Q: A histidine, the only one in the site, sits on a helix of the target. What is this protein, and what is set against it?

A: It is a response regulator from an unclassified Mesorhizobium, possibly a single domain of it, and the binder is a nanobody. All structures and binding effects here come from computation, not measurement.

Q: These are the sequences, each numbered sequentially rather than by an antibody scheme.

Target: MIEDDLFIAMDVEYMVGECGCVPVGPVSNVEAGLSAVRQNDLDGAVLDVNLGDERVWPVADLLHEQGVPFILATGYSRVEVPERFKECQVLHKPLTEADLFAALDALGLARR

Starting nanobody: EVQLVESGGGLVQAGGSLRLSCVASGITGPFLVNAWYRQPPGNERDWVATINGRNINYADSVKGRFTVSRDNAKNTLYLQMNSLEPEDTATYYCWDFYNGIWGQGTLVTVSS

Folding the sequences together gives this model.
């Protein structure tokens, strides 16, 4: 059985492991995120909209160019998501395992 | 222009079967992460199943009864629905991650 490699731009690696995925990351800034995406063959991603003082959008753009599906996570009630990502699933922090599993499941990524 | 067109819906008695099709045209990029959703009358759109490469994930409510497949040569996504229940009554939508688009839907009505 092939396990999915999941890029993590936030501190949820334990929950990702519980979903049957192999975490890549976490990373805490856009530059590190871009490097991780370029250096790995990723199946999906969980992105915090804010990576430190930066927005995640350059990382999201690179993932999209590679056809890699992703989930957005935010602590804000209102987030300006670029029009190009308006159909992406957005989860509100703090994340639960149930919400993360459901979101990954809907992208074809979660395993038993 | 990218379009998804669902077909195969109709009226069926409980216990019956239907096969839905979703034909994609004008696709840009990979046709690899696709899903079926459904919207019961008067309710929100619910996730049904996702195919992501060779991984297929199902909502618990349809697992064992519904089967997703995809014919990449035809850019067509299928949903085989068996053992239909009245609760499966909904408009069924096809979704493509890469292009961020939905089809216009096909109505399935399951009568008791």
């Amino acid at each position: 059985m092939i396990e999915d490699d999941l890029f993590i731009a936030m501190d949820v690696e334990y929950m990702v492991g519980e979903c049957g995925c192999v975490p890549v990351g976490p990373v805490s800034n856009v530059e590190a995120g871009l490097s991780a995406v370029r250096q790995n063959d990723l199946d999906g991603a969980v992105l915090d909209v804010n990576l430190g003082d930066e927005r995640v959008w350059p990382v999201a753009d690179l993932l999209h160019e590679q056809g890699v599906p992703f989930i957005l996570a935010t602590g804000y009630s209102r987030v300006e998501v670029p029009e190009r990502f308006k159909e992406c699933q957005v989860l509100h922090k703090p994340l639960t395992e149930a919400d993360l599993f459901a979101a990954l499941d809907a992208l074809g990524l979660a395993r038993r | 222009e990218v379009q998804l067109v669902e077909s195969g819906g109709g009226l069926v008695q409980a216990g019956g079967s239907l096969r839905l099709s979703c034909v994609a045209s004008g696709i840009t990029g990979p046709f690899l992460v696709n899903a079926w959703y459904r919207q019961p009358p008067g309710n929100e759109r619910d996730w049904v199943a996702t195919i992501n490469g060779r991984n297929i994930n199902y909502a618990d409510s349809v697992k064992g009864r519904f089967t997703v497949s995809r014919d990449n040569a035809k850019n067509t996504l299928y949903l085989q629905m068996n053992s239909l229940e009245p609760e499966d009554t909904a408009t069924y939508y096809c979704w493509d991650f890469y292009n961020g688009i939905w089809g216009q839907g096909t109505l399935v009505t399951v009568s008791s």

How do they meet?

A: The binder's CDR3 lies against that histidine, His64, and the target's Gly67 to Phe70. CDR2 follows the target's Asp105 to Arg111, where a helix runs into a loop. Each trial is compared with the reference, the best design so far.

Q: T50G with R54W: good idea or bad idea for binding?

A: Bad idea; predicted binding drops sharply. The binder's Thr50 hydrogen-bonds to the backbone of target Ala106 and rests against Ala106 to Gly108, while its Arg54 has no steady contact. The variant has no reliable placement. Glycine's lack of a side chain is a likely cause, though Trp54 may contribute.

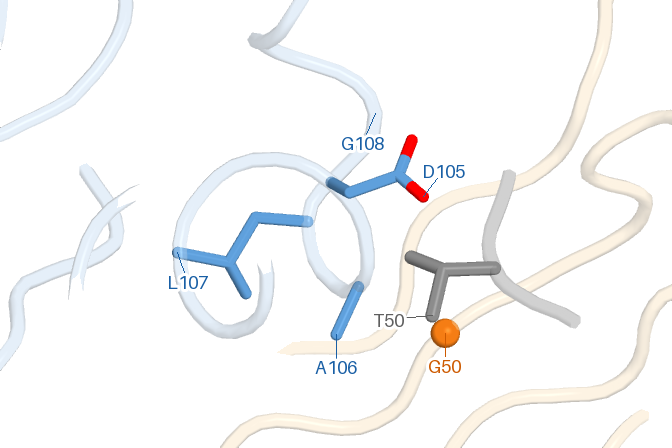
T50G beside target Asp105 to Gly108, with the old side chain gray, the new one orange and the target's residues blue. These views use one predicted model apiece and draw its polar contacts as dashes; only those that persist from model to model count as bonds in the text.

Q: What is the expected affinity change for F97L with Y98S?

A: A large decrease. In CDR3, Phe97 covers the target's Val68, Pro69 and Phe70, and Tyr98 lies against its His64 and Gly67. The variant finds no convincing position, perhaps because two smaller side chains cannot cover what the rings do.

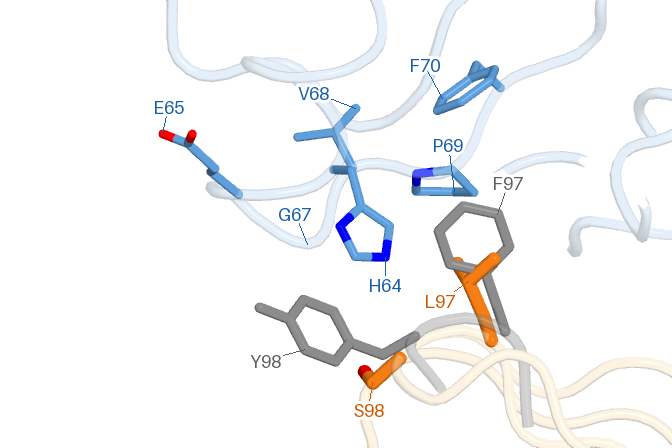
F97L and Y98S laid onto the earlier pose, near target His64 and Gly67 to Phe70.

Q: Does combining N55L, N57F and Y98W improve binding, or is it a liability?

A: It's a serious predicted liability. The binder's Asn55 hydrogen-bonds to target Arg111, and its Asn57 to the backbone of Asp105 and Ala110. Leucine and phenylalanine side chains cannot make such bonds, and Trp98 adds bulk beside target His64. With the pose uncertain, no single substitution can be blamed.

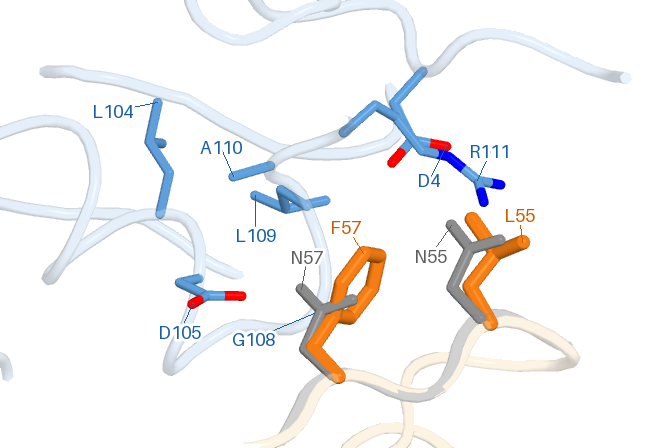
N57F and N55L laid onto the earlier pose, near target Asp105, Gly108, Ala110 and Arg111.

Q: Is F97W worth pursuing for binding?

A: Yes, it is predicted to bind better. The binder's Trp97 keeps phenylalanine's contacts with target Val68, Pro69 and Phe70 and also reaches His64 and Gly67. The broader ring seems to cover this largely nonpolar patch more fully. This variant becomes the reference.

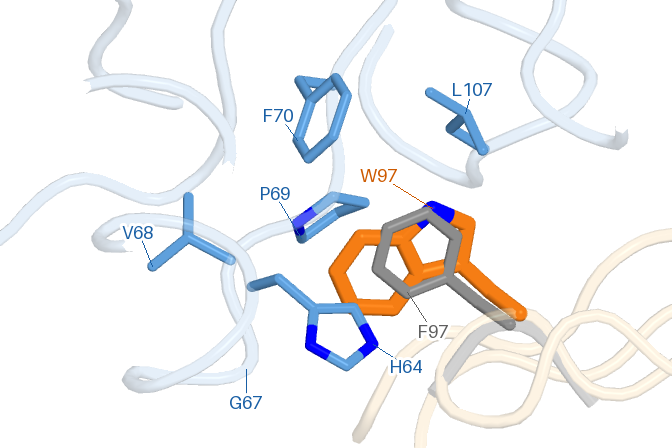
F97W with target His64 and Gly67 to Phe70.

Q: Is N52R with Y98I and G100L something I'd regret ordering, binding-wise?

A: Probably; computed binding gets much worse. The binder's Asn52 hydrogen-bonds to the backbone of target Leu107, Tyr98 meets His64, and Gly100 only grazes Glu87. Both CDR2 and CDR3 change, and no dependable pose emerges to show which matters.

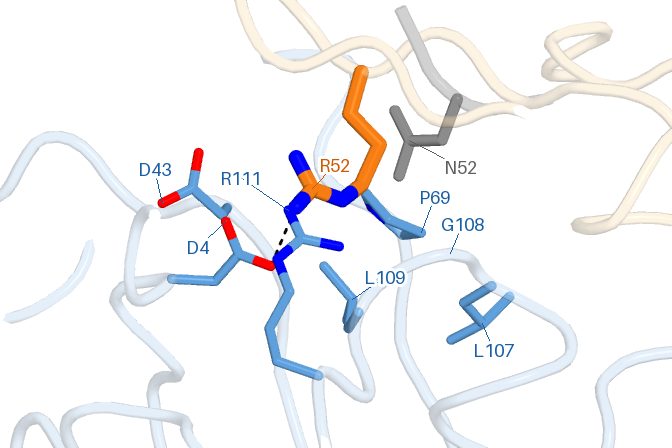
N52R among target Asp4, Asp43 and Leu107 to Leu109.

Q: Just N52R and Y98I, then: good idea or bad?

A: Bad idea; modelled binding falls steeply, again without a settled pose. So Leu100 is not needed for the loss. The cause could be the long arginine beside target Leu107 and Gly108, the missing tyrosine ring beside target His64, or both.

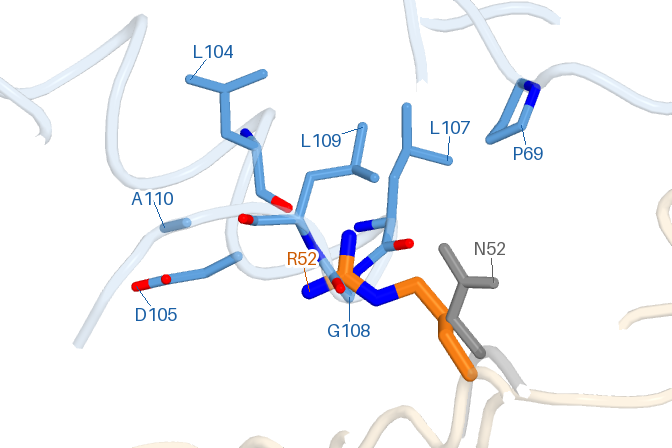
N52R laid onto the earlier pose, near target Asp105 and Leu107 to Ala110.

Q: How is affinity expected to change with N34M, N52R and G100F?

A: It increases. The binder's Arg52 forms salt bridges with target Asp4 and Asp43, trades asparagine's backbone hydrogen bond at Leu107 for one at Gly108, and touches Leu109. Its Phe100 fits against target His64, Phe85, Glu87 and Cys88, where glycine offers almost nothing. Position 34 in CDR1 has no steady contact before or after.

Charge pairing and added ring contact are both plausible contributors, and all three substitutions enter the reference. Arg52 is evidently tolerated here, which casts suspicion on Y98I in the previous trials.

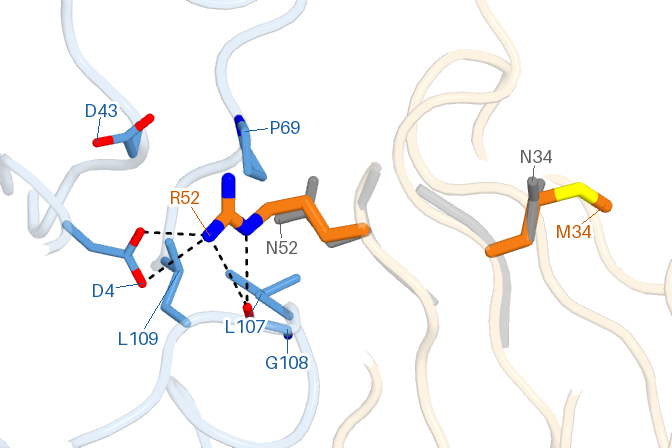
N52R and N34M, with target Asp4, Asp43, Pro69 and Leu107 to Leu109.

Q: Does R52S help binding, or is it a liability?

A: It's a major liability in the prediction. The binder's Ser52 still touches target Gly108 but loses the salt bridges to Asp4 and Asp43, the backbone hydrogen bond and the Leu109 contact. This lone substitution suggests that arginine's reach and positive charge matter here.

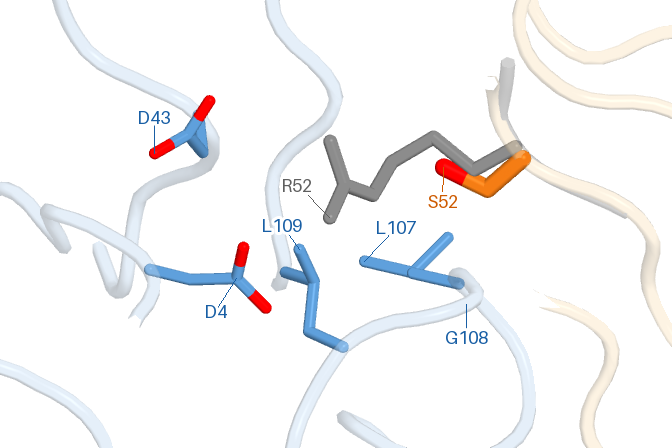
R52S with target Asp4, Asp43 and Leu107 to Leu109.

Q: Is R52Y with Y58N worth pursuing?

A: No, it is expected to bind far worse, and its placement is unclear. Tyrosine is large but uncharged, so it cannot replace the binder's salt bridges to target Asp4 and Asp43. The binder's Tyr58 has no steady contact to lose, making position 52 the likelier cause.

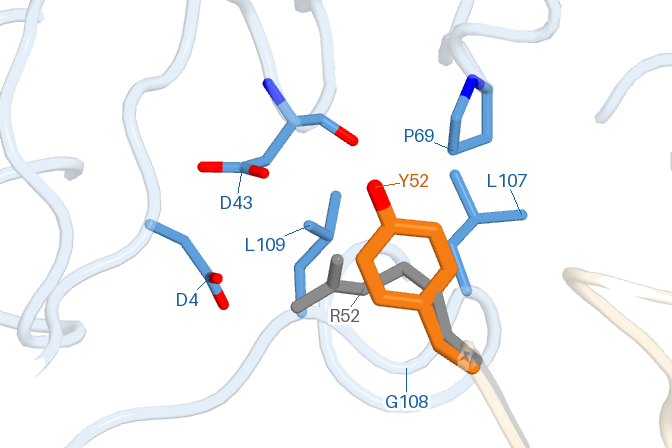
R52Y laid onto the earlier pose, near target Asp4, Asp43 and Gly108.

Q: Would I regret ordering V33F, R52W and W97F together?

A: Probably; predicted binding is much weaker. The binder's Val33, in CDR1, nestles against target Pro69 and Leu107, where phenylalanine might be crowded. Trp52 has no charge for the target's aspartates, and Phe97 reverses an earlier gain. The variant cannot be placed reliably, and any of these could contribute.

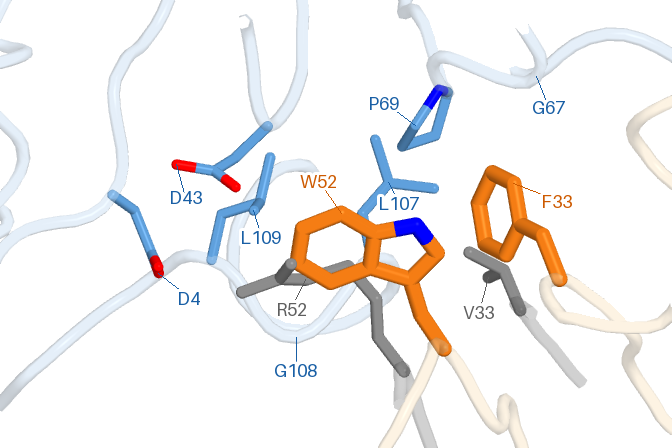
R52W and V33F with target Asp4, Asp43, Pro69 and Leu107.

Q: T50I, Y58W and F100L: good idea or bad for binding?

A: Bad idea; computed binding drops a long way. Isoleucine branches like the binder's Thr50 but lacks a hydroxyl for the backbone of target Ala106. Leu100 removes the ring beside target His64 and Phe85, while Trp58 replaces a residue with no steady contact. No trustworthy pose separates these effects.

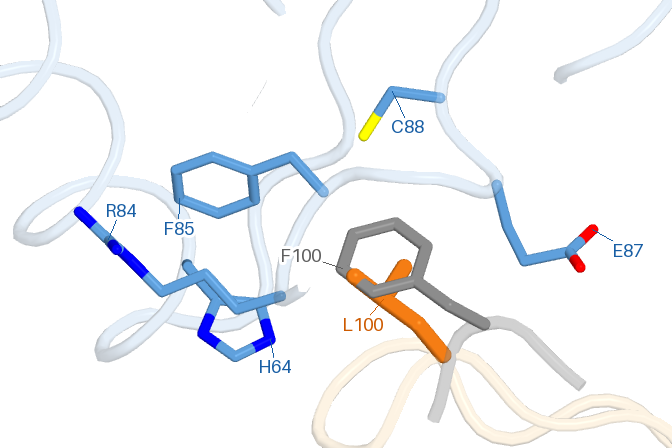
F100L with target His64, Phe85, Glu87 and Cys88.

Q: What affinity change is expected from T50M alone?

A: A large decrease, with no well-defined pose. The binder's Thr50 fits against target Ala106 to Gly108 and hydrogen-bonds to the backbone there. Glycine, isoleucine and methionine all lack its hydroxyl, so that bond may be the common thread, although only methionine is tested alone.

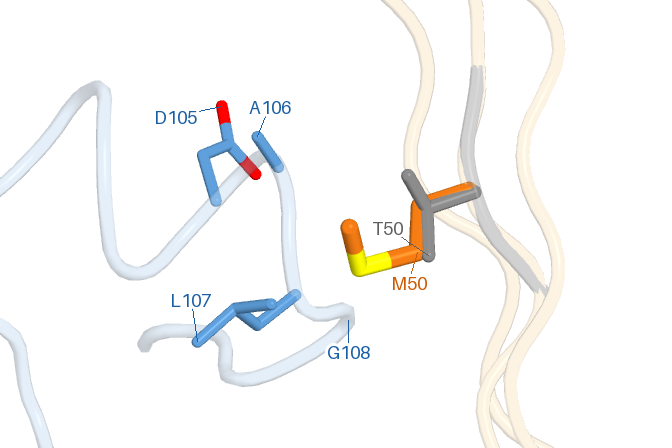
T50M laid onto the earlier pose, beside target Asp105 to Gly108.

Q: Does N55F with Y58Q improve binding, or is it a liability?

A: It improves predicted binding. In the reference, the binder's Asn55 hydrogen-bonds to the backbone of target Gly108. Phe55 instead lies against target Ile2 and Arg111, and an aromatic ring suits both a nonpolar neighbor and arginine's flat charged group. Position 58 makes no steady contact either way, so Phe55 is the likelier source, though it is not isolated.

The gain comes despite the binder's Arg52 now sitting near the like-charged target Arg111. Both substitutions join the reference.

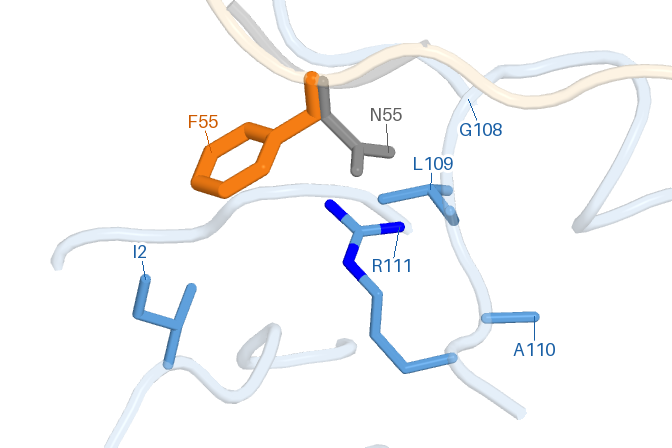
N55F with target Ile2 and Gly108 to Arg111.

Q: Is the variant with R52K, F55S and N57D worth pursuing?

A: No, it is modelled to bind far worse, and its position is uncertain. Lys52 keeps the charge but has less reach and fewer hydrogen-bond donors than arginine. Ser55 gives up the ring against target Ile2 and Arg111. The binder's Asn57 hydrogen-bonds to target Arg111 and the backbone of Asp105 and Leu109; aspartate cannot donate to that backbone and may repel Asp105. Each is a possible cause.

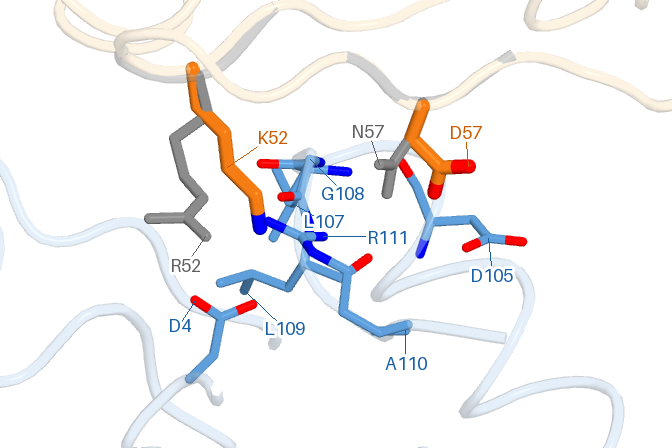
R52K and N57D laid onto the earlier pose, near target Asp4, Asp105, Leu109 and Arg111.

Q: Is Y98I on its own something I'd regret ordering?

A: Probably; expected binding gets much worse. The binder's Ile98 keeps its backbone hydrogen bond to target His64, but no longer rests against that residue, touching Gly67 and Pro69 instead.

The binder also seems to shift. Its Val33 loses target Pro69, Thr50 loses Leu107 and Trp97 loses Phe70, while its Tyr37 and Trp95 pick up target Gln89. Tyrosine may therefore help seat the whole interface, which would fit the losses in every variant replacing it, even with tryptophan.

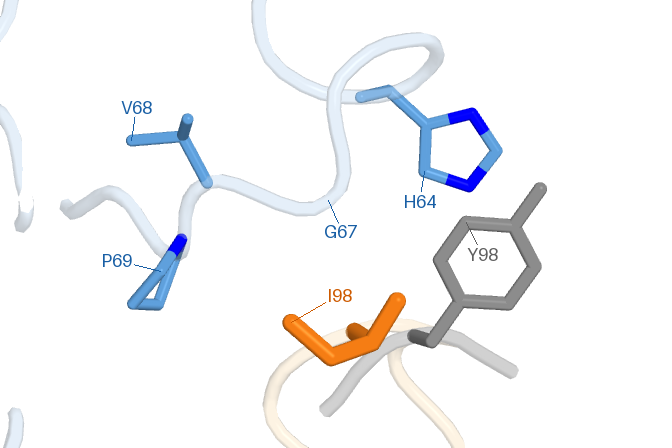
Y98I with target His64, Gly67, Val68 and Pro69.

Q: W97F by itself: good idea or bad for binding?

A: Bad idea; predicted binding falls sharply. In the current reference, the binder's Trp97 rests on target Pro69 and Phe70, and with phenylalanine no reliable pose appears. The larger ring still seems important, though those contacts alone do not explain so large a drop.

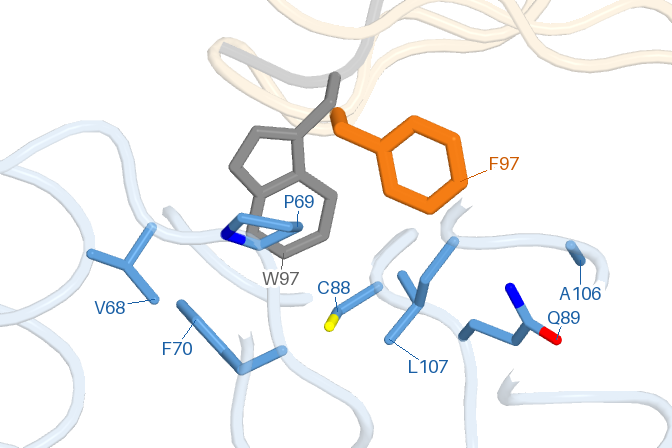
W97F with target Val68, Pro69, Phe70 and Leu107.

Q: Which design comes out best overall?

A: The reference carrying N34M, N52R, N55F, Y58Q, F97W and G100F. It is predicted to bind far better than the start, with a confidently modelled interface.

Final nanobody: EVQLVESGGGLVQAGGSLRLSCVASGITGPFLVMAWYRQPPGNERDWVATIRGRFINQADSVKGRFTVSRDNAKNTLYLQMNSLEPEDTATYYCWDWYNFIWGQGTLVTVSS

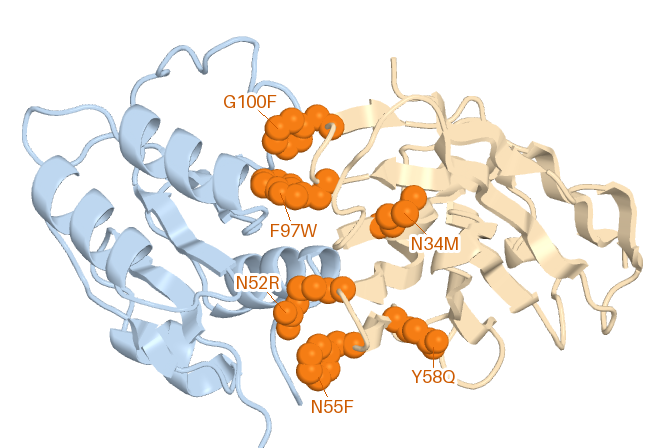
The final complex, with the target pale blue, the binder pale orange and side chains that differ from the start as orange spheres.

Q: What does this target want from a binder?

A: In CDR3, the predictions favor aromatic side chains: Trp97 over target Pro69 and Phe70, Tyr98 against target His64, and Phe100 beside target His64 and Phe85. In CDR2, they favor Arg52 reaching target Asp4 and Asp43, with the small, polar Thr50 and Asn57 bonding to the target's backbone and Phe55 against its Ile2 and Arg111. The binder's Val33, Trp47 and Trp95 add supporting contacts, while Met34 and Gln58 have no demonstrated role.

Single substitutions give the firmest evidence, at binder positions 50, 52, 97 and 98. The predictions argue against losing the hydroxyl at 50, removing the long positive side chain at 52, shrinking the ring at 97 or replacing the tyrosine at 98.